# Designing a nanobody against an Arm DNA-binding domain protein

The target is an Arm DNA-binding domain-containing protein from Bacteroidales, possibly a single domain of the full protein. The site spans helices, a stretch of strand and nearby loops, with a mix of charged and hydrophobic side chains.

Target sequence: MKELSNTKVTVRLRKVEDRKEWYLYIESYPVFVTGKKQPQRIREYLNRIVTTVEWDKTRTARTEADGSKTYKPKRNDNGLIICRSEINQESILYADGVRKLHQREYDNADLYSDTETAQAEQKECSL

Starting nanobody: QVQLVESGGGLVQAGGSLRLSCAASGSIFNILSKGWYRQAPGKQRELVAAIINNGDTDYADSVKGRFTISRDNAKNTVYLQMNSLKPGDTAVYYCNLRRVDRYYIDDYWGQGTQVTVSS

Computed backbone of the complex, before any changes:
Amino acid sequence: MKELSNTKVTVRLRKVEDRKEWYLYIESYPVFVTGKKQPQRIREYLNRIVTTVEWDKTRTARTEADGSKTYKPKRNDNGLIICRSEINQESILYADGVRKLHQREYDNADLYSDTETAQAEQKECSL
Amino acid sequence: QVQLVESGGGLVQAGGSLRLSCAASGSIFNILSKGWYRQAPGKQRELVAAIINNGDTDYADSVKGRFTISRDNAKNTVYLQMNSLKPGDTAVYYCNLRRVDRYYIDDYWGQGTQVTVSS
């Protein structure tokens, strides 16, 4: 069964070690890679850091290996991570724009067959 | 590797027009997602426009109705037609080509072309 049409693209945070800063990244999952048994997570870092995330402390935090707690971020009605500063809000909007674009790219990935991709690559080599 | 060259930037008065071009090497251009990003001094990079492999387009709200992305697969070129330019459009504009198939994602970035809109 082909599962590429159900890939979900999300905006996520990764904590910067030893700092109250978080990298913004785009995660695509599930992605099936030839030769691998398990679906893969594809992560793209956006070169944006946020520092003013509002955390949802009403939900259970995950305890990290170093003993610290990681809460889930609060999200608004549109699913966007809530940040207090204007610069962080701009970074969230940028990340969501990229997320939407990548989601549509995955939703339309079946428009190009493996044969069409191989033919395009082979034509490049013959030039 | 896909190599790309942006052109068409320059100095223009407010209300004027420019057409950016991004010419790419290689034969896989037609399957790439194409996009334009911009970054003004002291500001963060933002997405301006994109055209995906099926021809669907996406625009930043700030440029809708003024900018048009298009492609010419025969020339391996993506364009950004910029009309009714404003000083706030001043930035370095970057071409981005992105391969998305069922197994891989690759990004290719240009060096950027300066657009300056005088008041």

All structures and effects described here are computed predictions, and real binding may differ. Residues are numbered sequentially along each chain, without an antibody numbering scheme. Each trial makes one or two swaps in the parent, the best binder so far. The first parent is the starting nanobody, which has no reliable pose on the target.

## 1. Arg98→Lys + Tyr104→Asn

These CDR3 swaps are predicted to boost binding, and both carry forward. The binder now takes a defined pose, with Lys98 forming a salt bridge to target Glu44 and resting against target His102. Asn104 only grazes target Arg43. Lysine suits its acidic partner, but arginine is positive too, so charge alone cannot explain the gain, and either swap could be responsible.

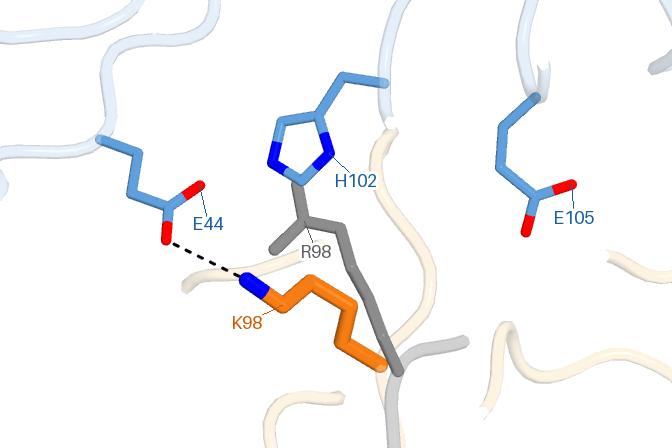
Arg98→Lys, with the old side chain in gray, the new one in orange and target Glu44, His102 and Glu105 in blue. In every panel, a dashed line is a polar contact in that particular model; a bond that most other predictions lack is treated as absent in the text.

## 2. Tyr103→Pro

Proline at this CDR3 position is predicted to boost binding and joins the parent. Tyrosine lies along target Ile42, Arg43 and Glu44, hydrogen bonding to that strand's backbone. Proline gives up those bonds but still packs against Ile42 and Glu44, while binder Asn104 gains a hydrogen bond to the backbone of target Arg43. The rigid ring may hold the loop in a shape that positions its neighbor.

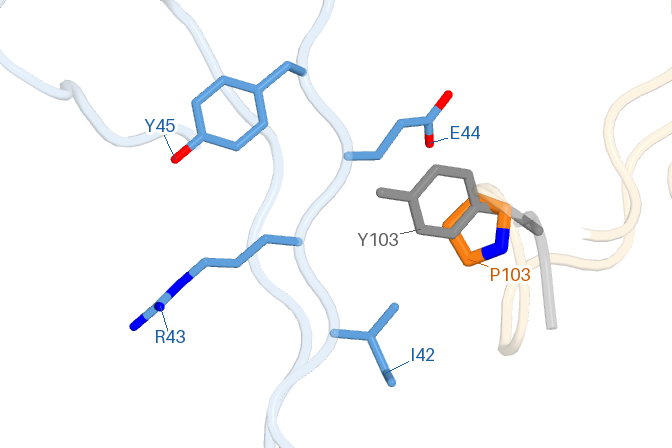
Tyr103→Pro beside target Ile42, Arg43, Glu44 and Tyr45.

## 3. Ser27→Asp + Ala50→Thr

Together these swaps are predicted to diminish binding sharply, so the parent stays. In the parent, CDR1 Ser27 touches target Lys123 and hydrogen bonds to the backbone of target Glu124, while CDR2 Ala50 sits against target Leu101. The variant has no dependable pose. Aspartate may be repelled by the glutamate, or threonine may crowd the leucine.

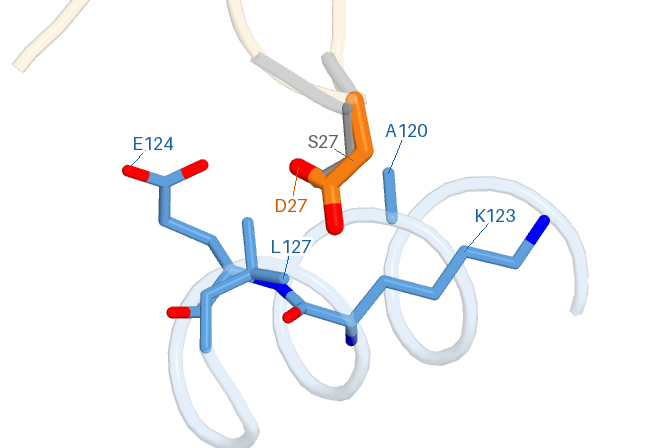
Ser27→Asp overlaid on the parent's pose, near target Lys123 and Glu124.

## 4. Ser33→Met + Val100→Asn

This pair is predicted to diminish binding greatly and is dropped. The parent's CDR1 Ser33 hydrogen bonds to target Glu105, and its CDR3 Val100 nestles against His102, Glu105 and Tyr106 on a target helix. The variant cannot be placed with confidence. Methionine removes a hydroxyl and asparagine makes a packing residue polar, so either could do the damage.

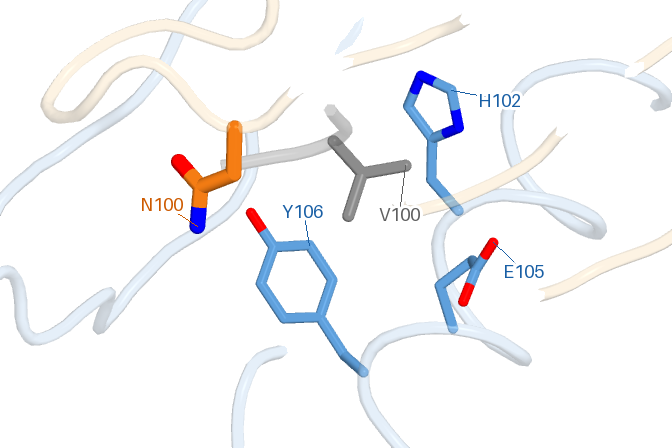
Val100→Asn overlaid on the parent's pose, with target His102, Glu105 and Tyr106.

## 5. Ser27→Lys + Pro103→Tyr

Binding is predicted to diminish steeply, and neither swap is kept. The pose shifts: Lys27 leans on target Glu124 without serine's hydrogen bond, and Tyr103 merely brushes target Val33 and Ile42. Binder Asp58 gains a salt bridge to target Arg104, but the losses include the one between binder Arg99 and target Glu121. Removing proline plausibly contributes, given trial 2.

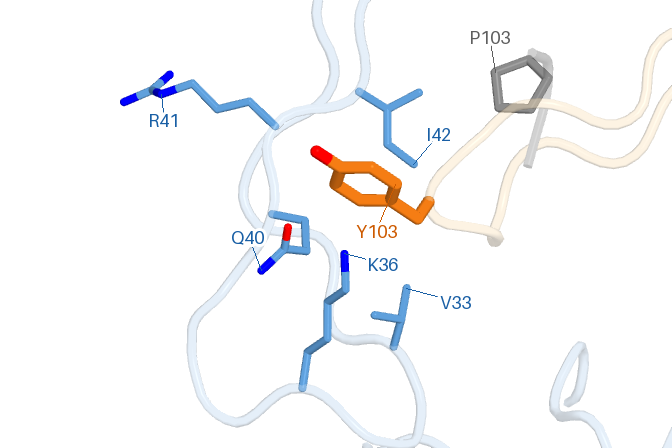
Pro103→Tyr with the parent overlaid on the new pose, near target Val33 and Ile42.

## 6. Val100→Gly + Asn104→Gln

The two CDR3 swaps are predicted to diminish binding severely, leaving the parent in place. No convincing pose emerges. Glycine removes the side chain that packs against the target helix and may loosen the loop. Glutamine keeps the amide but holds it one carbon farther out, perhaps too far for the bond to the backbone of target Arg43.

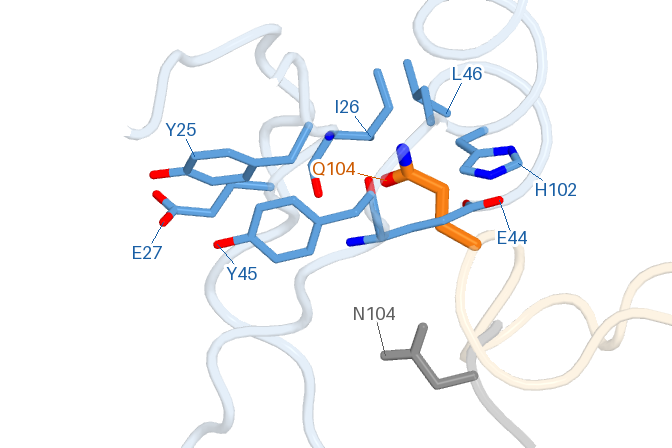
Asn104→Gln overlaid on the parent's pose, near target Glu44, Tyr45 and Leu46.

## 7. Ser27→Asn + Ile28→Leu

These CDR1 swaps are predicted to leave binding about the same, and the parent is retained. Asn27 hydrogen bonds to the target backbone at Lys123 instead of Glu124, and Leu28 meets target Ala120 as isoleucine does. Binder Gln1 loses its bond to target Glu124. This part of the interface appears to tolerate conservative changes.

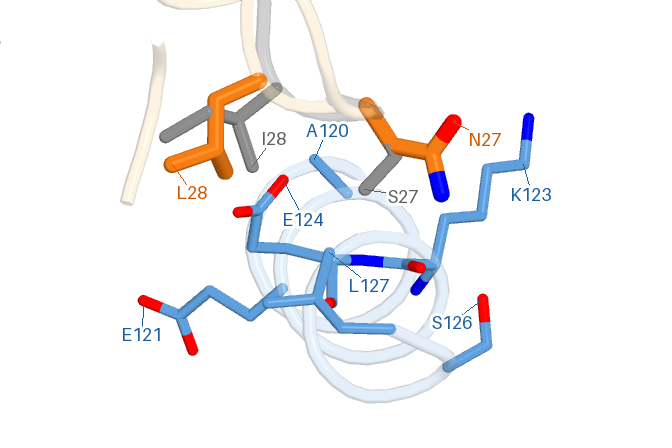
Ser27→Asn + Ile28→Leu beside target Ala120, Lys123 and Glu124.

## 8. Arg99→Tyr + Arg102→Lys

Replacing both arginines is predicted to diminish binding greatly, so they stay. In the parent, each reaches from CDR3 to form a salt bridge with target Glu121, whereas the variant has no trustworthy pose. Tyrosine removes a positive charge, and lysine keeps one with less reach. Weaker pairing with the glutamate is a likely cause.

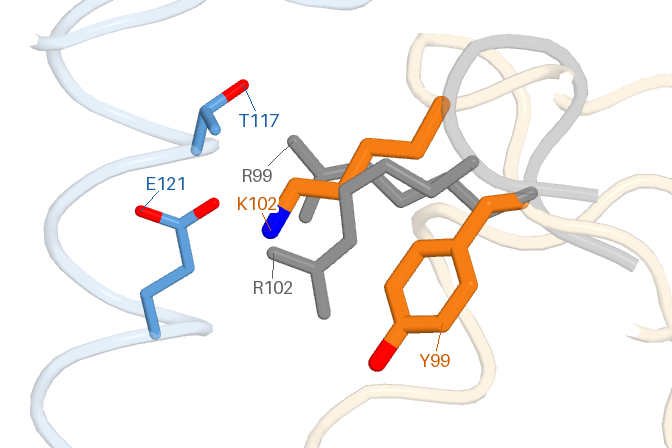
Arg99→Tyr + Arg102→Lys overlaid on the parent's pose, with target Thr117 and Glu121.

## 9. Ser27→Tyr + Asn104→Glu

This combination is predicted to diminish binding sharply and is discarded. Both original residues hydrogen bond to the target backbone, and without them the binder's placement becomes uncertain. Tyrosine may be too bulky beside target Lys123, or the new glutamate may be repelled by target Glu44.

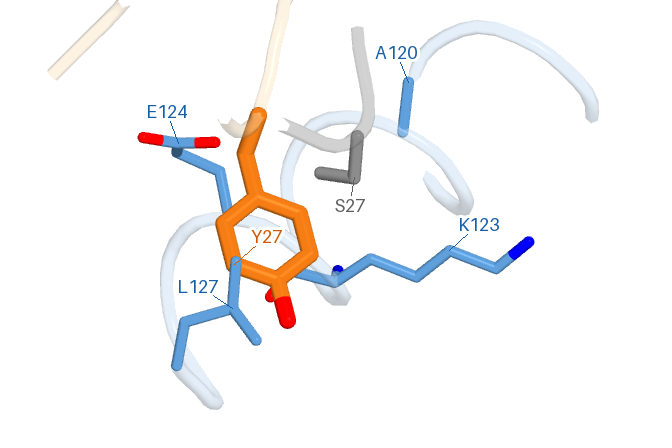
Ser27→Tyr overlaid on the parent's pose, near target Lys123 and Glu124.

## 10. Lys98→Leu + Asn104→Tyr

With these swaps, binding is predicted to diminish heavily, and the parent stands. The variant lacks a well-defined pose. Leucine cannot replace lysine's salt bridge to target Glu44, and tyrosine puts a large ring where asparagine bonds to the backbone of target Arg43. As in trial 1, the two positions change together, so their shares are unknown.

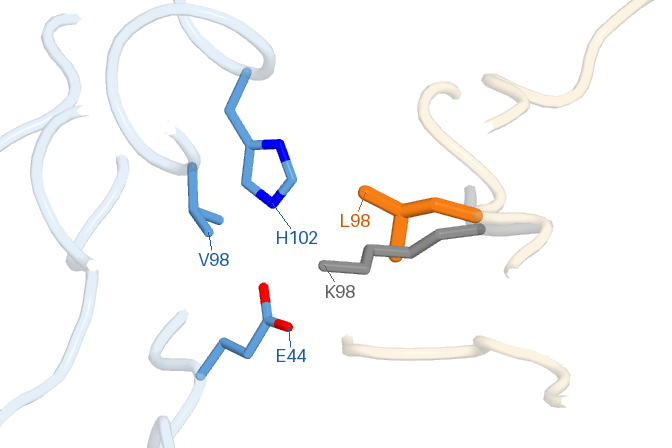
Lys98→Leu overlaid on the parent's pose, with target Glu44, Val98 and His102.

## 11. Asn53→Ile + Asp101→Lys

This pair is predicted to boost binding, and the variant becomes the parent. In CDR2, Ile53 keeps asparagine's contact with target Tyr112 and also packs against target Glu105, bonding to it through the binder backbone. In CDR3, Lys101 keeps aspartate's contact with target Tyr106 and reaches a target loop, touching Val31 and hydrogen bonding to the backbone of Phe32. Added nonpolar surface and longer reach may both help.

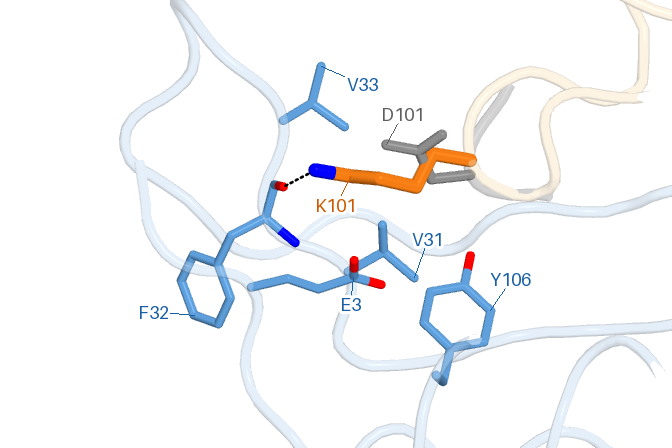
Asp101→Lys among target Val31, Phe32 and Tyr106.

## 12. Arg99→Asn

This swap alone is predicted to diminish binding greatly and is rejected. The salt bridge to target Glu121 disappears, and the short, neutral asparagine finds no lasting partner. Binder Ile28 also loses contact with target Ala120, and binder Lys101 loses its bond to target Phe32. Arginine therefore seems to steady the interface well beyond its own position.

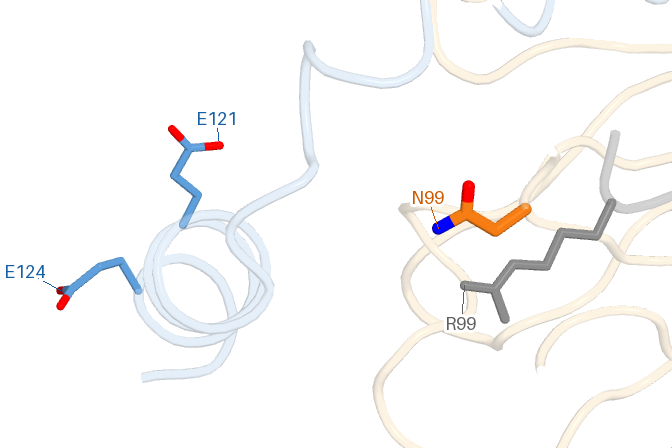
Arg99→Asn near target Glu121 and Glu124.

## 13. Ile31→Trp

Predicted binding is essentially unchanged by this CDR1 swap, which is not carried forward. Isoleucine only skims target Tyr112 and Ala120, while tryptophan packs against both, plus target Glu116 and Thr117. Binder Arg45 gains a hydrogen bond to target Tyr94, and binder Lys101 a salt bridge to target Asp114. The contacts do not explain why this brings no benefit.

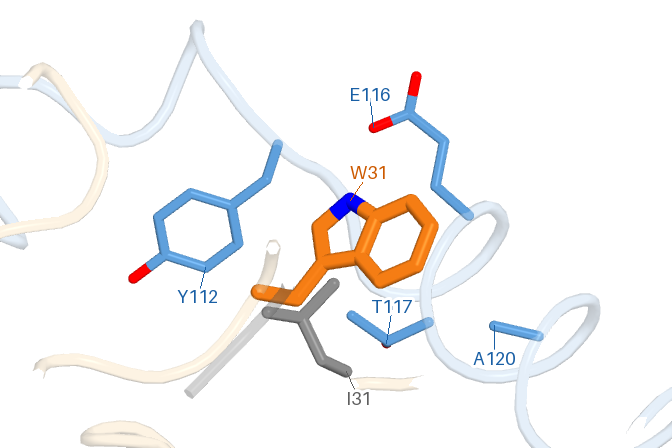
Ile31→Trp beside target Tyr112, Glu116, Thr117 and Ala120.

## 14. Ser33→Ile

Isoleucine here is predicted to diminish binding severely, so serine stays. The hydroxyl that bonds to target Glu105 is gone, and no reliable pose remains. A larger, nonpolar side chain probably fits poorly against the carboxylate, a reading that also suits the methionine in trial 4.

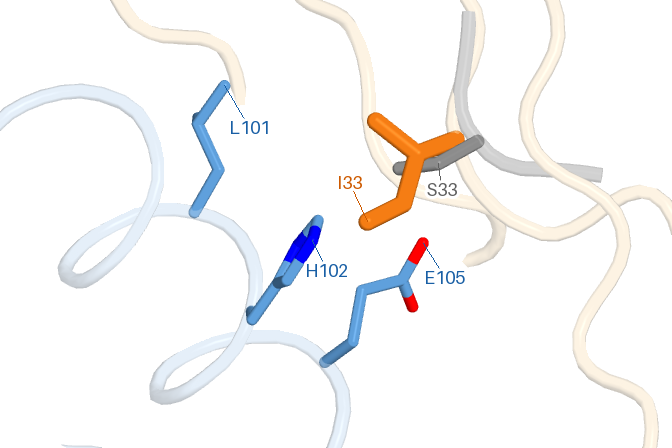
Ser33→Ile overlaid on the parent's pose, with target Leu101, His102 and Glu105.

## 15. Ile53→Glu + Arg99→Tyr

These swaps are predicted to diminish binding and are set aside. Glu53 still touches target Tyr112 but loses target Glu105, possibly through charge repulsion. Tyr99 rests on target Glu121 with no salt bridge. Binder Asn54 parts from target Leu111, while binder Gln44 gains a hydrogen bond to target Arg48. Tyrosine's remaining contact may be why the loss is smaller than with asparagine in trial 12.

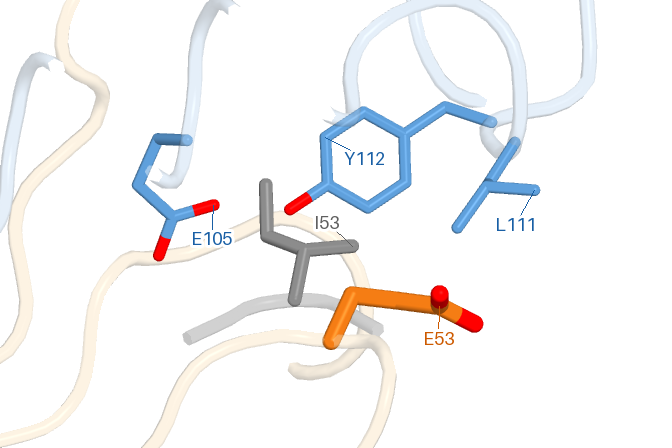
Ile53→Glu near target Glu105, Leu111 and Tyr112.

## 16. Asp106→Ile

Binding is predicted to diminish sharply with this CDR3 swap, and the parent is kept. Aspartate has no persistent contact with the target, yet the variant cannot be confidently placed, so direct contacts offer no explanation. Aspartate might support the shape of its own loop.

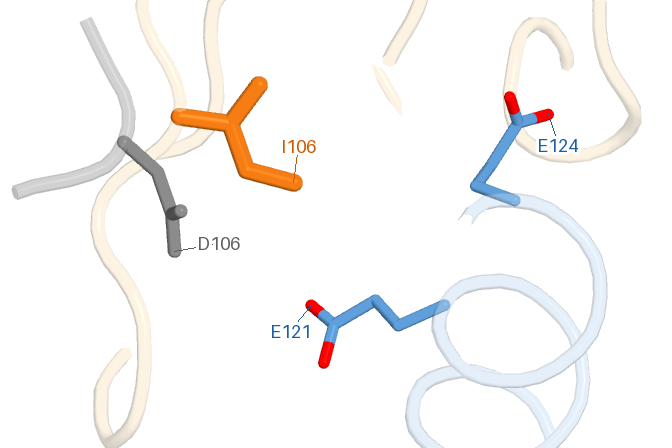
Asp106→Ile with target Glu121 and Glu124.

## 17. Asn104→Leu

Leucine is predicted to diminish binding greatly and is not adopted. Although similar in size to asparagine, its side chain cannot hydrogen bond to the backbone of target Arg43, and it makes no stable contact. Binder Pro103 also loses target Glu44, and binder Ile53 loses target Glu105. This trial isolates position 104 and suggests that its amide helps align the binder.

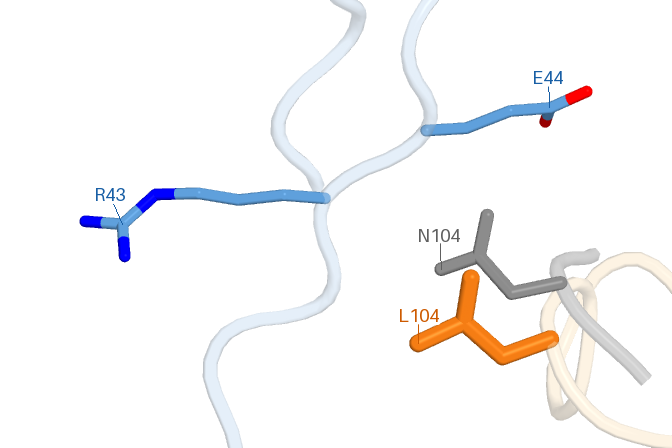
Asn104→Leu beside target Arg43 and Glu44.

## 18. Ile53→Ala + Asn104→His

The pair is predicted to diminish binding steeply, so the parent remains. No credible pose is found. Alanine offers less surface to target Glu105 and Tyr112. Histidine can form hydrogen bonds, but its ring may not match asparagine's geometry at the target strand.

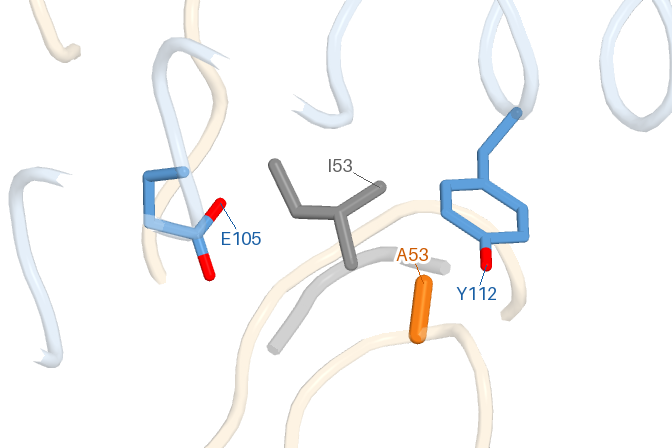
Ile53→Ala near target Glu105 and Tyr112.

## The best design

The best design comes from trial 11 and carries Asn53→Ile + Arg98→Lys + Asp101→Lys + Tyr103→Pro + Tyr104→Asn. Together these swaps are predicted to boost binding greatly over the start, with a confidently modelled interface.

Final nanobody: QVQLVESGGGLVQAGGSLRLSCAASGSIFNILSKGWYRQAPGKQRELVAAIIINGDTDYADSVKGRFTISRDNAKNTVYLQMNSLKPGDTAVYYCNLKRVKRPNIDDYWGQGTQVTVSS

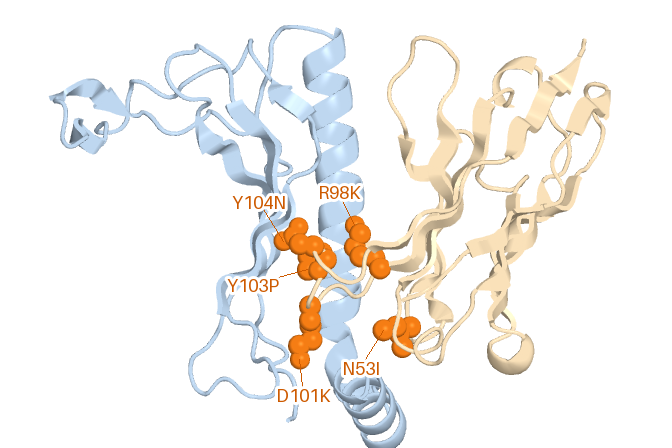
The whole final complex, with the target in pale blue, the binder in pale orange and side chains that differ from the start as orange spheres.

## What this target wants from a binder

The predictions favor a CDR3 that meets the target's glutamates with long, positive side chains: binder Lys98 at target Glu44 and binder Arg99 at target Glu121. Along the target strand, they favor a rigid Pro103 followed by Asn104, whose short amide bonds to the backbone. Between these binder positions, nonpolar Val100 packs against the helix bearing target Tyr106, and Lys101 extends to the loop at target Phe32.

Around target Glu105, the preferred binder residues are a small, polar Ser33 and a hydrophobic Ile53. The evidence is firmest for binder positions 33, 99, 103 and 104, since 53, 98, 100 and 101 change only in pairs. The binder's framework adds untested packing, with Tyr37 on target Tyr94 and Leu47 on target Leu101.

The predictions disfavor neutral replacements for binder Arg99, hydrophobic bulk at position 33 and every variant that replaces Asn104. They also favor keeping binder Asp106 despite its lack of steady contact. Conservative swaps at binder positions 27 and 28 and a tryptophan at 31 are tolerated, but extra contact alone does not ensure a boost in predicted binding.